# Nanobody substitutions against a CHC2 zinc finger protein

A site that mixes hydrophobic side chains, charged groups and exposed backbone poses a chemical problem: a binder must cover the greasy parts without burying polar atoms that have no partner. Here the site is formed by helices, strands and loops of a CHC2 zinc finger domain-containing protein from Mucilaginibacter, and the binder is a nanobody. All structures and binding outcomes below are computed predictions, not measurements.

Target sequence: MTILAGVITANFYMSVTSSNLVNLAAKYMILKESRRSLRGQCPFHEDAGESLMISPDKNIFKCFGCGKEGGPAEFKFAIEQLNKA

Starting nanobody: QVQLVESGGGLVQAGGSLRLSCAASGFTVEDYQIAWYRQAPGKEREWVAAIPAGRLLTKYADSVKGRFTISRDNAKNTVYLQMNSLKPEDTAVYYCYVKDNGEYWGQGTQVTVSA

Computed backbone of the complex, before any changes:
């Protein structure tokens, strides 16, 4: 399985490999390529689907299930809250 | 250099158990998510289980929930997949996987479950 395949532009490949958010999120969730974004099961709520999306280009995430969103700092803060529970 | 080496596969009768090991080098397993995937002949590789970095809960594909348990031994830098109540449908090559900047796969270990 690879995140990058075919004629995906060098800009998308560089954004995925250099994204602080993607590297951080990959420690806590399984990420699948979805067009020009990544998605996976949200770690912040009981997600029956793959509701959390990451834009590597913009270095942001949004969960369309629970509404959490932001950049790497917001993701890290949300993870830290889970570790305290 | 990141390396992952799976072991523990074999032939087992349905209802039996196996424990797979994923010995890691080049990184600390506690700091990264390690996942198990499997691939049966003629099928796409599918996700099975994951143990996130830190203390977050382990996750399982619906097809293995209640039968498989992923765990980690930080002292041995090794991740395990305990597979109980095995079914012929579990027959596949099992791979462990980690992502940092790149994606890394082990060479795989064959699990064969006979009826």
């Amino acid at each position: 399985m690879t995140i990058l395949a075919g004629v995906i532009t060098a800009n998308f490949y560089m954004s995925v490999t250099s994204s602080n958010l993607v590297n951080l999120a990959a420690k806590y969730m399984i990420l699948k390529e979805s067009r020009r974004s990544l998605r996976g099961q949200c770690p912040f709520h009981e997600d029956a689907g793959e509701s959390l999306m990451i834009s590597p280009d913009k270095n942001i995430f949004k969960c369309f299930g629970c509404g959490k969103e932001g950049g790497p700092a917001e993701f890290k803060f949300a993870i830290e809250q889970l570790n305290k529970a | 250099q990141v390396q992952l080496v799976e072991s523990g596969g074999g032939l087992v009768q349905a209802g039996g158990s196996l424990r797979l090991s994923c010995a890691a080098s080049g990184f600390t397993v506690e700091d990264y998510q390690i996942a198990w995937y499997r691939q049966a002949p003629g099928k796409e590789r599918e996700w099975v289980a994951a143990i996130p970095a830190g203390r977050l809960l382990t996750k399982y594909a619906d097809s293995v929930k209640g039968r498989f348990t992923i765990s980690r031994d930080n002292a041995k830098n090794t991740v395990y997949l305990q597979m109980n109540s095995l079914k012929p449908e579990d027959t596949a090559v099992y791979y462990c996987y980690v992502k940092d900047n790149g994606e890394y796969w082990g060479q795989g270990t064959q699990v064969t479950v006979s009826a």

Residues are numbered sequentially along each chain, not by an antibody scheme. Every substitution is in the nanobody, and each mutant is built from and compared with the current lead, the best design so far.

1. Binder Gln33 in CDR1 lies against target Lys27 and Met29 and hydrogen-bonds to the Met29 backbone. What does Q33A do? It is predicted to be very harmful, and the starting design stays. No reliable pose emerges, suggesting that this design depends on the glutamine's contacts.

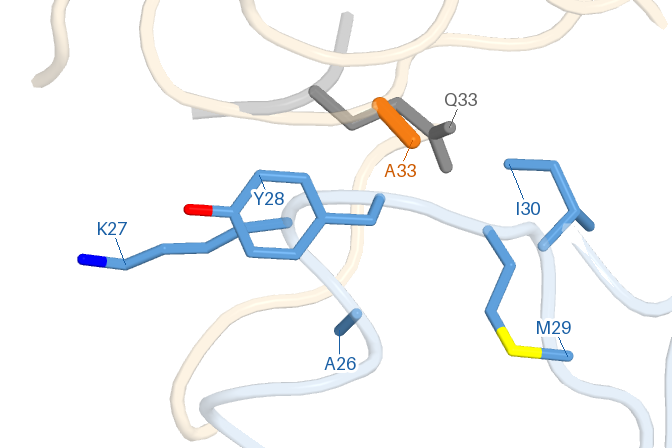
Q33A, with the old side chain gray, the new one orange and target residues Ala26 to Ile30 blue. The close-ups each come from a single predicted structure, whose polar contacts are dashed; some don't hold up in repeat predictions, and the text doesn't count them.

2. In CDR2, binder Arg55 grazes target Asn83, while Leu56 rests on target Tyr28 and Leu82. How does R55N+L56R fare? It ranks far worse and is dropped. The nanobody cannot be placed with confidence, perhaps because a charge suits leucine's hydrophobic patch poorly, though either substitution could be responsible.

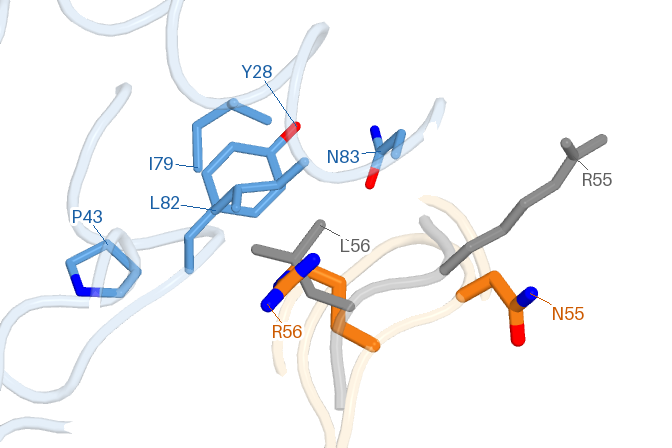
R55N+L56R near target Tyr28, Leu82 and Asn83.

3. In CDR3, binder Lys99 touches target Ala26, and Asn101 hydrogen-bonds to target Asn23. What follows from K99Y+N101E? Predicted binding is improved, and this mutant becomes the current lead. Tyr99 covers target Val22, Asn23 and Ala26, while Glu101 bonds to Asn23 through its own backbone. A broad ring plausibly suits this helix face, but the substitutions are not tested separately.

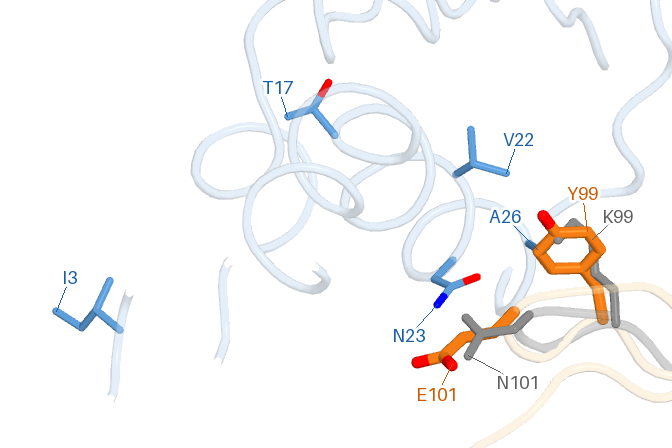
K99Y+N101E near target Val22, Asn23 and Ala26.

4. Binder Pro52 in CDR2 sits against target Tyr28. What is the effect of P52L? It is predicted to destabilize the complex greatly and is discarded. No dependable pose is found. Proline may hold the loop in shape, or leucine may be too large for the space.

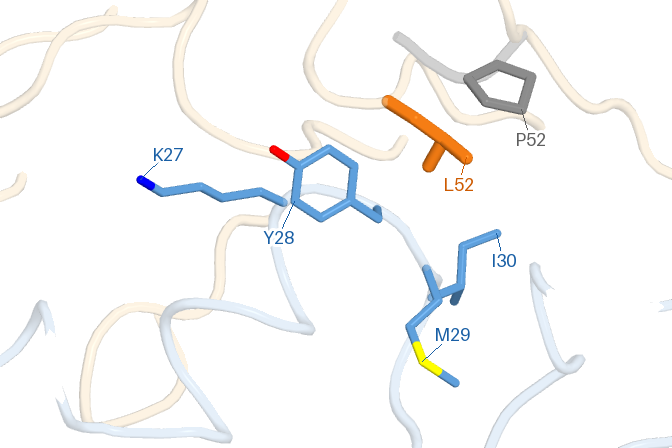
P52L beside target Lys27 to Ile30.

5. Binder Ala53 touches target Lys27 and Tyr28 and makes a backbone-to-backbone hydrogen bond with Lys27, while Tyr99 covers the target's Val22 to Ala26 stretch. How does A53G+Y99M compare? It ranks far worse, so the current lead stands. The nanobody docks differently, with Gly53 making no lasting contact and Met99 meeting target Met53, Ile54, Ser55, Ile60 and Lys62. A looser loop and the missing ring could both undermine the earlier pose.

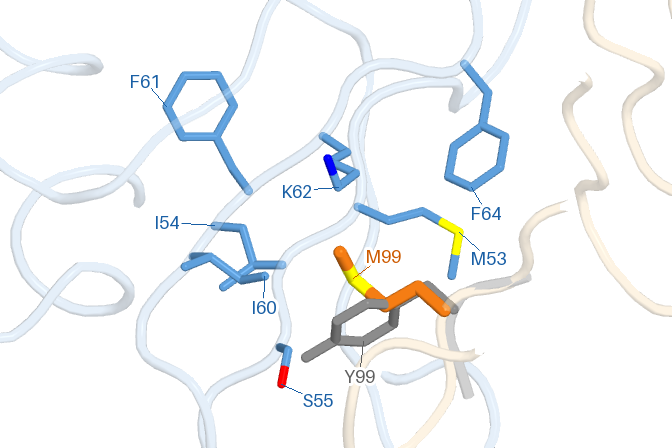
Y99M near target Met53, Ile60 and Lys62, with the earlier binder overlaid on the mutant's pose.

6. The backbone of binder Arg55 now hydrogen-bonds to target Asn83. What happens with R55H+Y99L, which also replaces the ring lying on target Val22, Asn23 and Ala26? Predicted binding is sharply reduced, and neither substitution is kept. In a different pose, His55 has no steady partner and Leu99 meets target Met53, Ser55, Lys62 and Phe64. Hydrophobicity alone may not be enough at position 99.

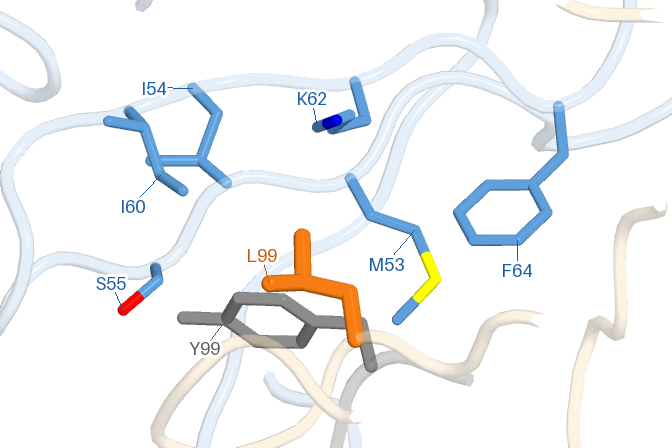
Y99L near target Met53, Lys62 and Phe64, with the earlier binder overlaid on the mutant's pose.

7. Binder Asp31 and Lys59 only brush target Lys27 and Gln41, respectively. What does D31E+K59Y do? The pair is predicted to be very harmful and is set aside. It yields no trustworthy pose, a result that such light contacts do not explain.

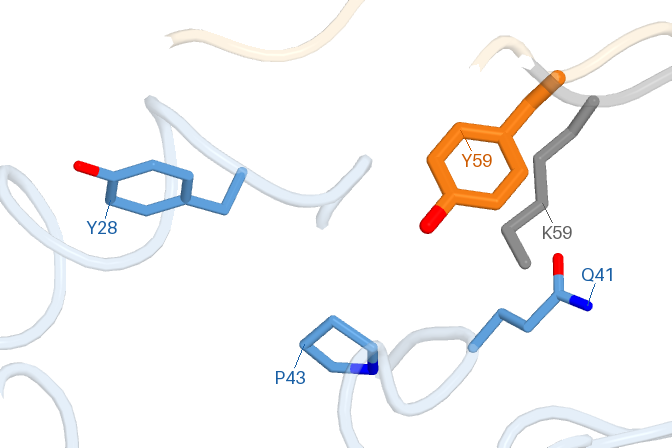
K59Y near target Tyr28, Gln41 and Pro43.

8. Binder Tyr32 leans on target Lys27, and Leu56 on target Tyr28 and Leu82. Where does Y32E+L56A rank? It ranks worse and is not kept. Glu32 forms a salt bridge with Lys27, and binder Asp31 gains a backbone hydrogen bond to it. However, Ala56 only skims target Tyr28 and Asn83, and Tyr99 loses target Asn23. The polar gains apparently fail to repay the lost packing.

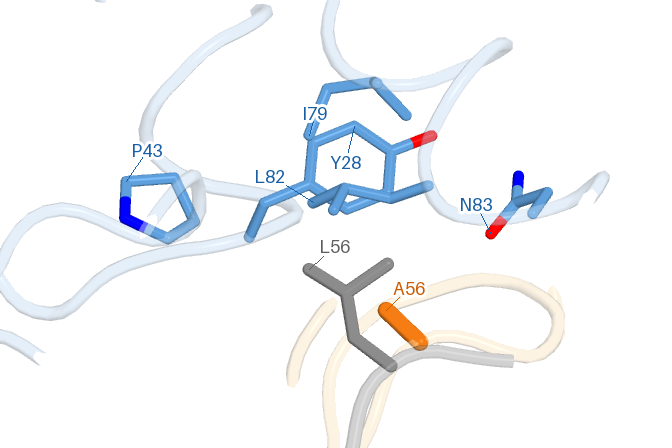
L56A near target Tyr28, Leu82 and Asn83.

9. Binder Arg55 bonds to target Asn83, Leu56 touches target Tyr28 and Leu82, and Tyr99 covers the helix around target Ala26. What comes of R55G+L56M+Y99S? It is predicted to destabilize the complex severely and is dropped. No convincing pose remains. Serine probably covers too little of the helix, though the CDR2 substitutions may contribute.

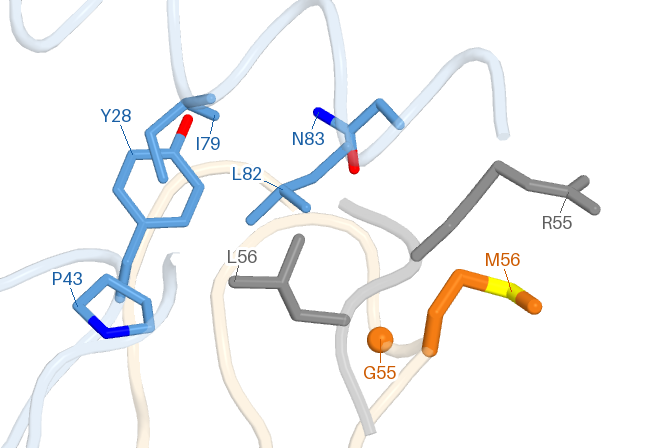
R55G+L56M near target Tyr28, Leu82 and Asn83, with the mutant overlaid on the earlier pose.

10. Binder Gly54 and Asp100 lightly touch target Asn83 and Asn23, respectively, and Tyr99 lies on target Val22, Asn23 and Ala26. How does G54Q+Y99N+D100L fare? Predicted binding is greatly reduced, leaving the current lead in place. With no reliable pose to inspect, lost aromatic packing and lost glycine flexibility are both possible causes.

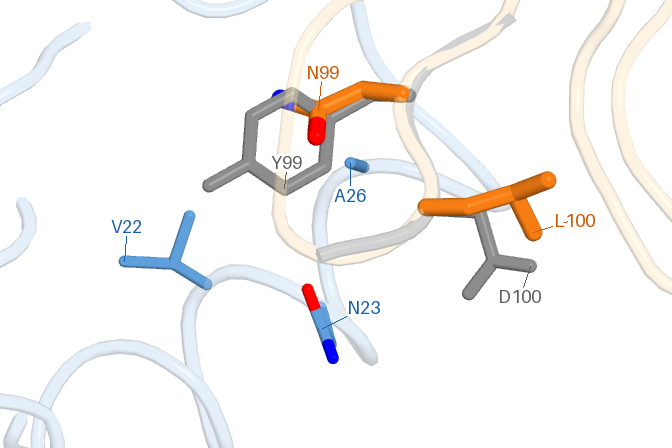
Y99N+D100L near target Val22, Asn23 and Ala26, with the mutant overlaid on the earlier pose.

11. What about G54F+Y99L, which alters the same glycine beside target Asn83 and the same tyrosine on the target helix? It ranks far worse and is discarded. The nanobody's placement is uncertain. Both mutants carrying Leu99 do poorly, which casts suspicion on the leucine without isolating it.

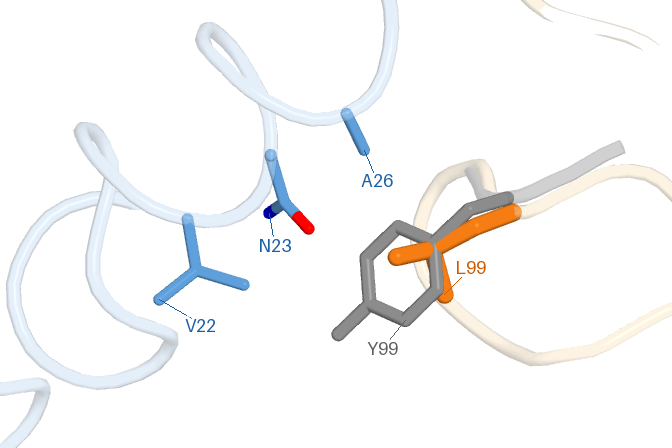
Y99L beside target Val22, Asn23 and Ala26.

12. Binder Arg55 reaches target Asn83 through its own backbone. What does R55N do alone? It is predicted to be harmless, ranking about the same, and the current lead keeps Arg55. Asn55 makes no persistent contact, so that bond seems dispensable. This points toward L56R as the problem in mutant 2, although the background there differs.

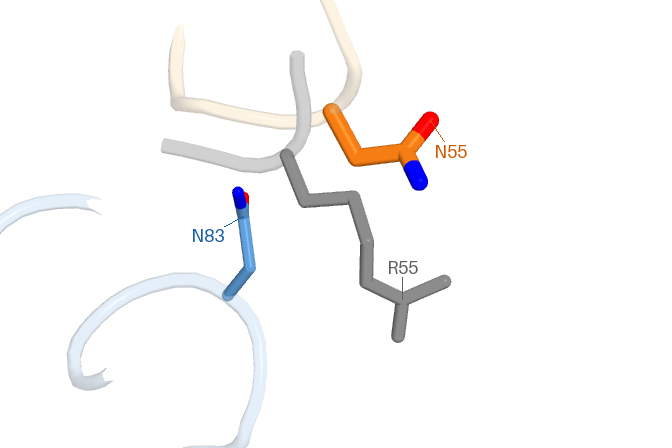
R55N beside target Asn83.

13. Binder Glu101 uses its backbone to hydrogen-bond to target Asn23. What is the effect of E101G? It is predicted to stabilize the complex and gives the new current lead. Gly101 keeps the bond, which needs no side chain. Binder Tyr99 leaves Asn23 but touches target Ile3 and hydrogen-bonds to the target's Val16 backbone, while binder Tyr37 meets target Thr2. Glycine may let CDR3 settle more comfortably.

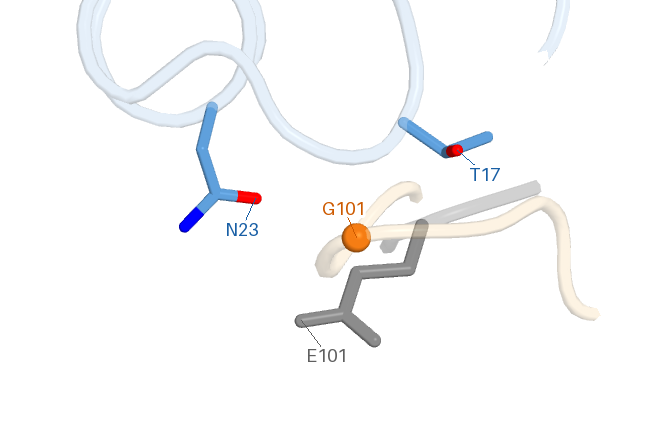
E101G near target Thr17 and Asn23.

14. Binder Arg55 now grazes target Asn83, Lys59 hydrogen-bonds to the backbone of target Tyr28, and Tyr97 touches target Thr2. How does R55L+K59E+Y97F compare? Predicted binding is reduced, and the mutant is dropped. Leu55 makes a backbone bond to Asn83 and Tyr99 regains target Asn23, but Glu59 only brushes target Gln41 and Phe97 has no steady contact. Glutamate cannot donate lysine's hydrogen bond, which may explain part of the loss.

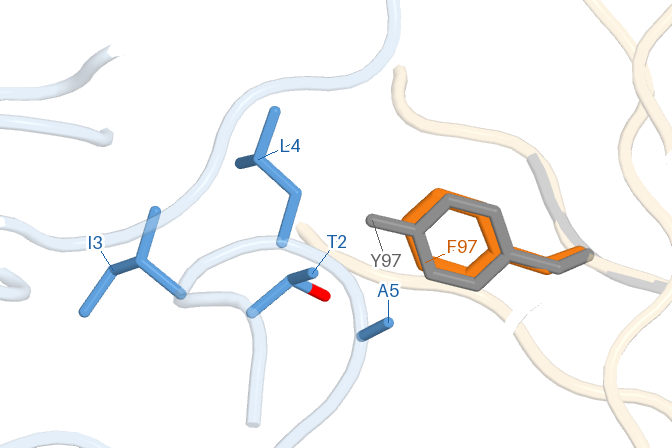
Y97F near target Thr2 to Ala5.

15. Binder Tyr99 contacts target Ile3, Val16, Val22 and Ala26, while Glu103 hydrogen-bonds to target Thr2 and the backbone of Ile3 and Leu4. What follows from Y99K+E103M? It is predicted to be very harmful and is not carried forward. Lys99 retains only Ala26, Met103 disengages, and binder Trp105 loses Thr2. The cost probably reflects both thinner packing and missing hydrogen bonds.

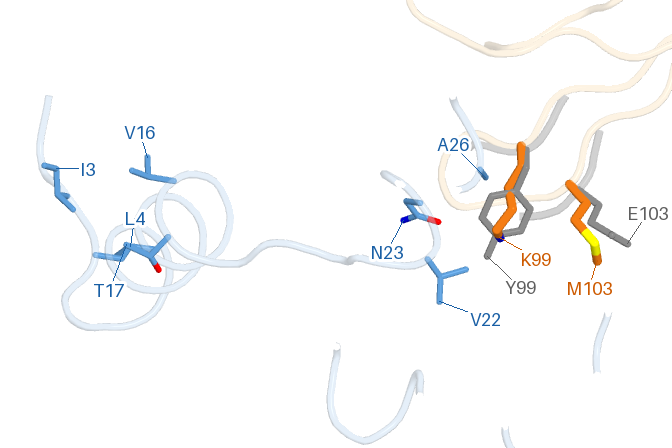
Y99K+E103M near target Ile3, Leu4, Val22 and Ala26.

16. Binder Ala50 sits on target Ile30, and Tyr99 spans target Ile3, Val22 and Ala26 while bonding to Val16. Where does A50K+Y99V rank? It ranks far worse, and the current lead stands. Lys50 keeps Ile30 and bonds to the backbone of target Tyr28, a residue that binder Gln33 now touches too. Val99 reaches only Ala26. Valine may be too short, though lysine could carry its own cost.

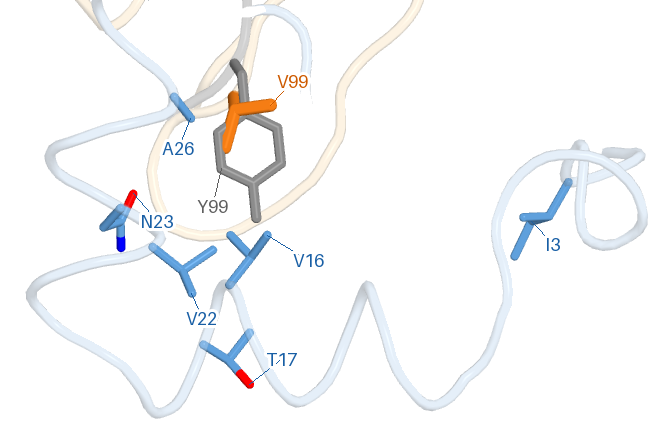
Y99V near target Ile3, Val16, Val22 and Ala26.

17. Binder Gln33 touches target Lys27 and Met29 and bonds to the backbone of Ala26 and Met29. Binder Ile34 has no steady contact, and Asp100 skims target Asn23. What does Q33A+I34V+D100Y do? It is predicted to be helpful and becomes the current lead. The pose shifts: Ala33 bonds backbone to backbone with target Ala26 and Lys27 and nestles against Met29 and Ile30. Val34 grazes Ile30, and Tyr100 finds no lasting partner. Binder Ala35 and Tyr97 replace Trp47 on Ile30, and Tyr32 gains Ala26, while Tyr37 and Tyr99 release target Thr2 and Ile3. Alanine may permit a closer approach, but given mutant 1, that seems to depend on the surrounding sequence.

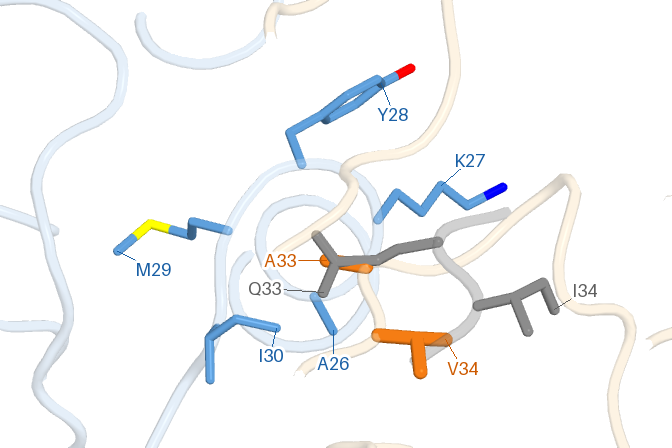
Q33A+I34V beside target Ala26 to Ile30.

The best design overall is mutant 17, which carries Q33A+I34V+K99Y+D100Y+N101G relative to the start. It ranks far better than the starting nanobody, and its interface is predicted with confidence.

Final nanobody: QVQLVESGGGLVQAGGSLRLSCAASGFTVEDYAVAWYRQAPGKEREWVAAIPAGRLLTKYADSVKGRFTISRDNAKNTVYLQMNSLKPEDTAVYYCYVYYGGEYWGQGTQVTVSA

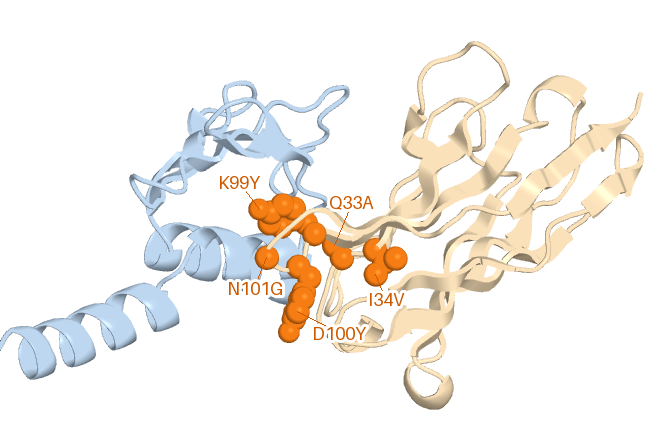
The final complex, with the target pale blue, the binder pale orange and side chains that differ from the start as orange spheres.

Against this target, the predictions favor a binder that fits closely along target Ala26 to Ile30. Binder Ala33 and Ala53 pair with the target backbone there, small Ala35 and Ala50 meet Ile30, and aromatic Tyr32 covers Ala26 and Lys27. Alanine at position 33 is favored only in combination with other substitutions. Nonpolar Pro52 and Leu56 of the binder rest on target Tyr28, with Leu56 also reaching Leu82.

In CDR3, the predictions favor glycine over glutamate at 101 and tyrosine at 99, where the ring finally lies against target Val22, Leu31, Glu33 and Leu38. Every mutant replacing Tyr99 ranks far worse, although each carries other substitutions. Binder Tyr97 adds packing on target Ile30 and Lys32 and a hydrogen bond to the Leu31 backbone. Binder Glu103 bonds to the backbone of target Glu33, despite the nearby like charge.

The predictions argue against leucine at binder position 52 and, less directly, against a nonaromatic residue at 99, a charged or very small one at 56, and replacing Lys59. They also discourage giving up hydrophobic packing for a new salt bridge or hydrogen bond.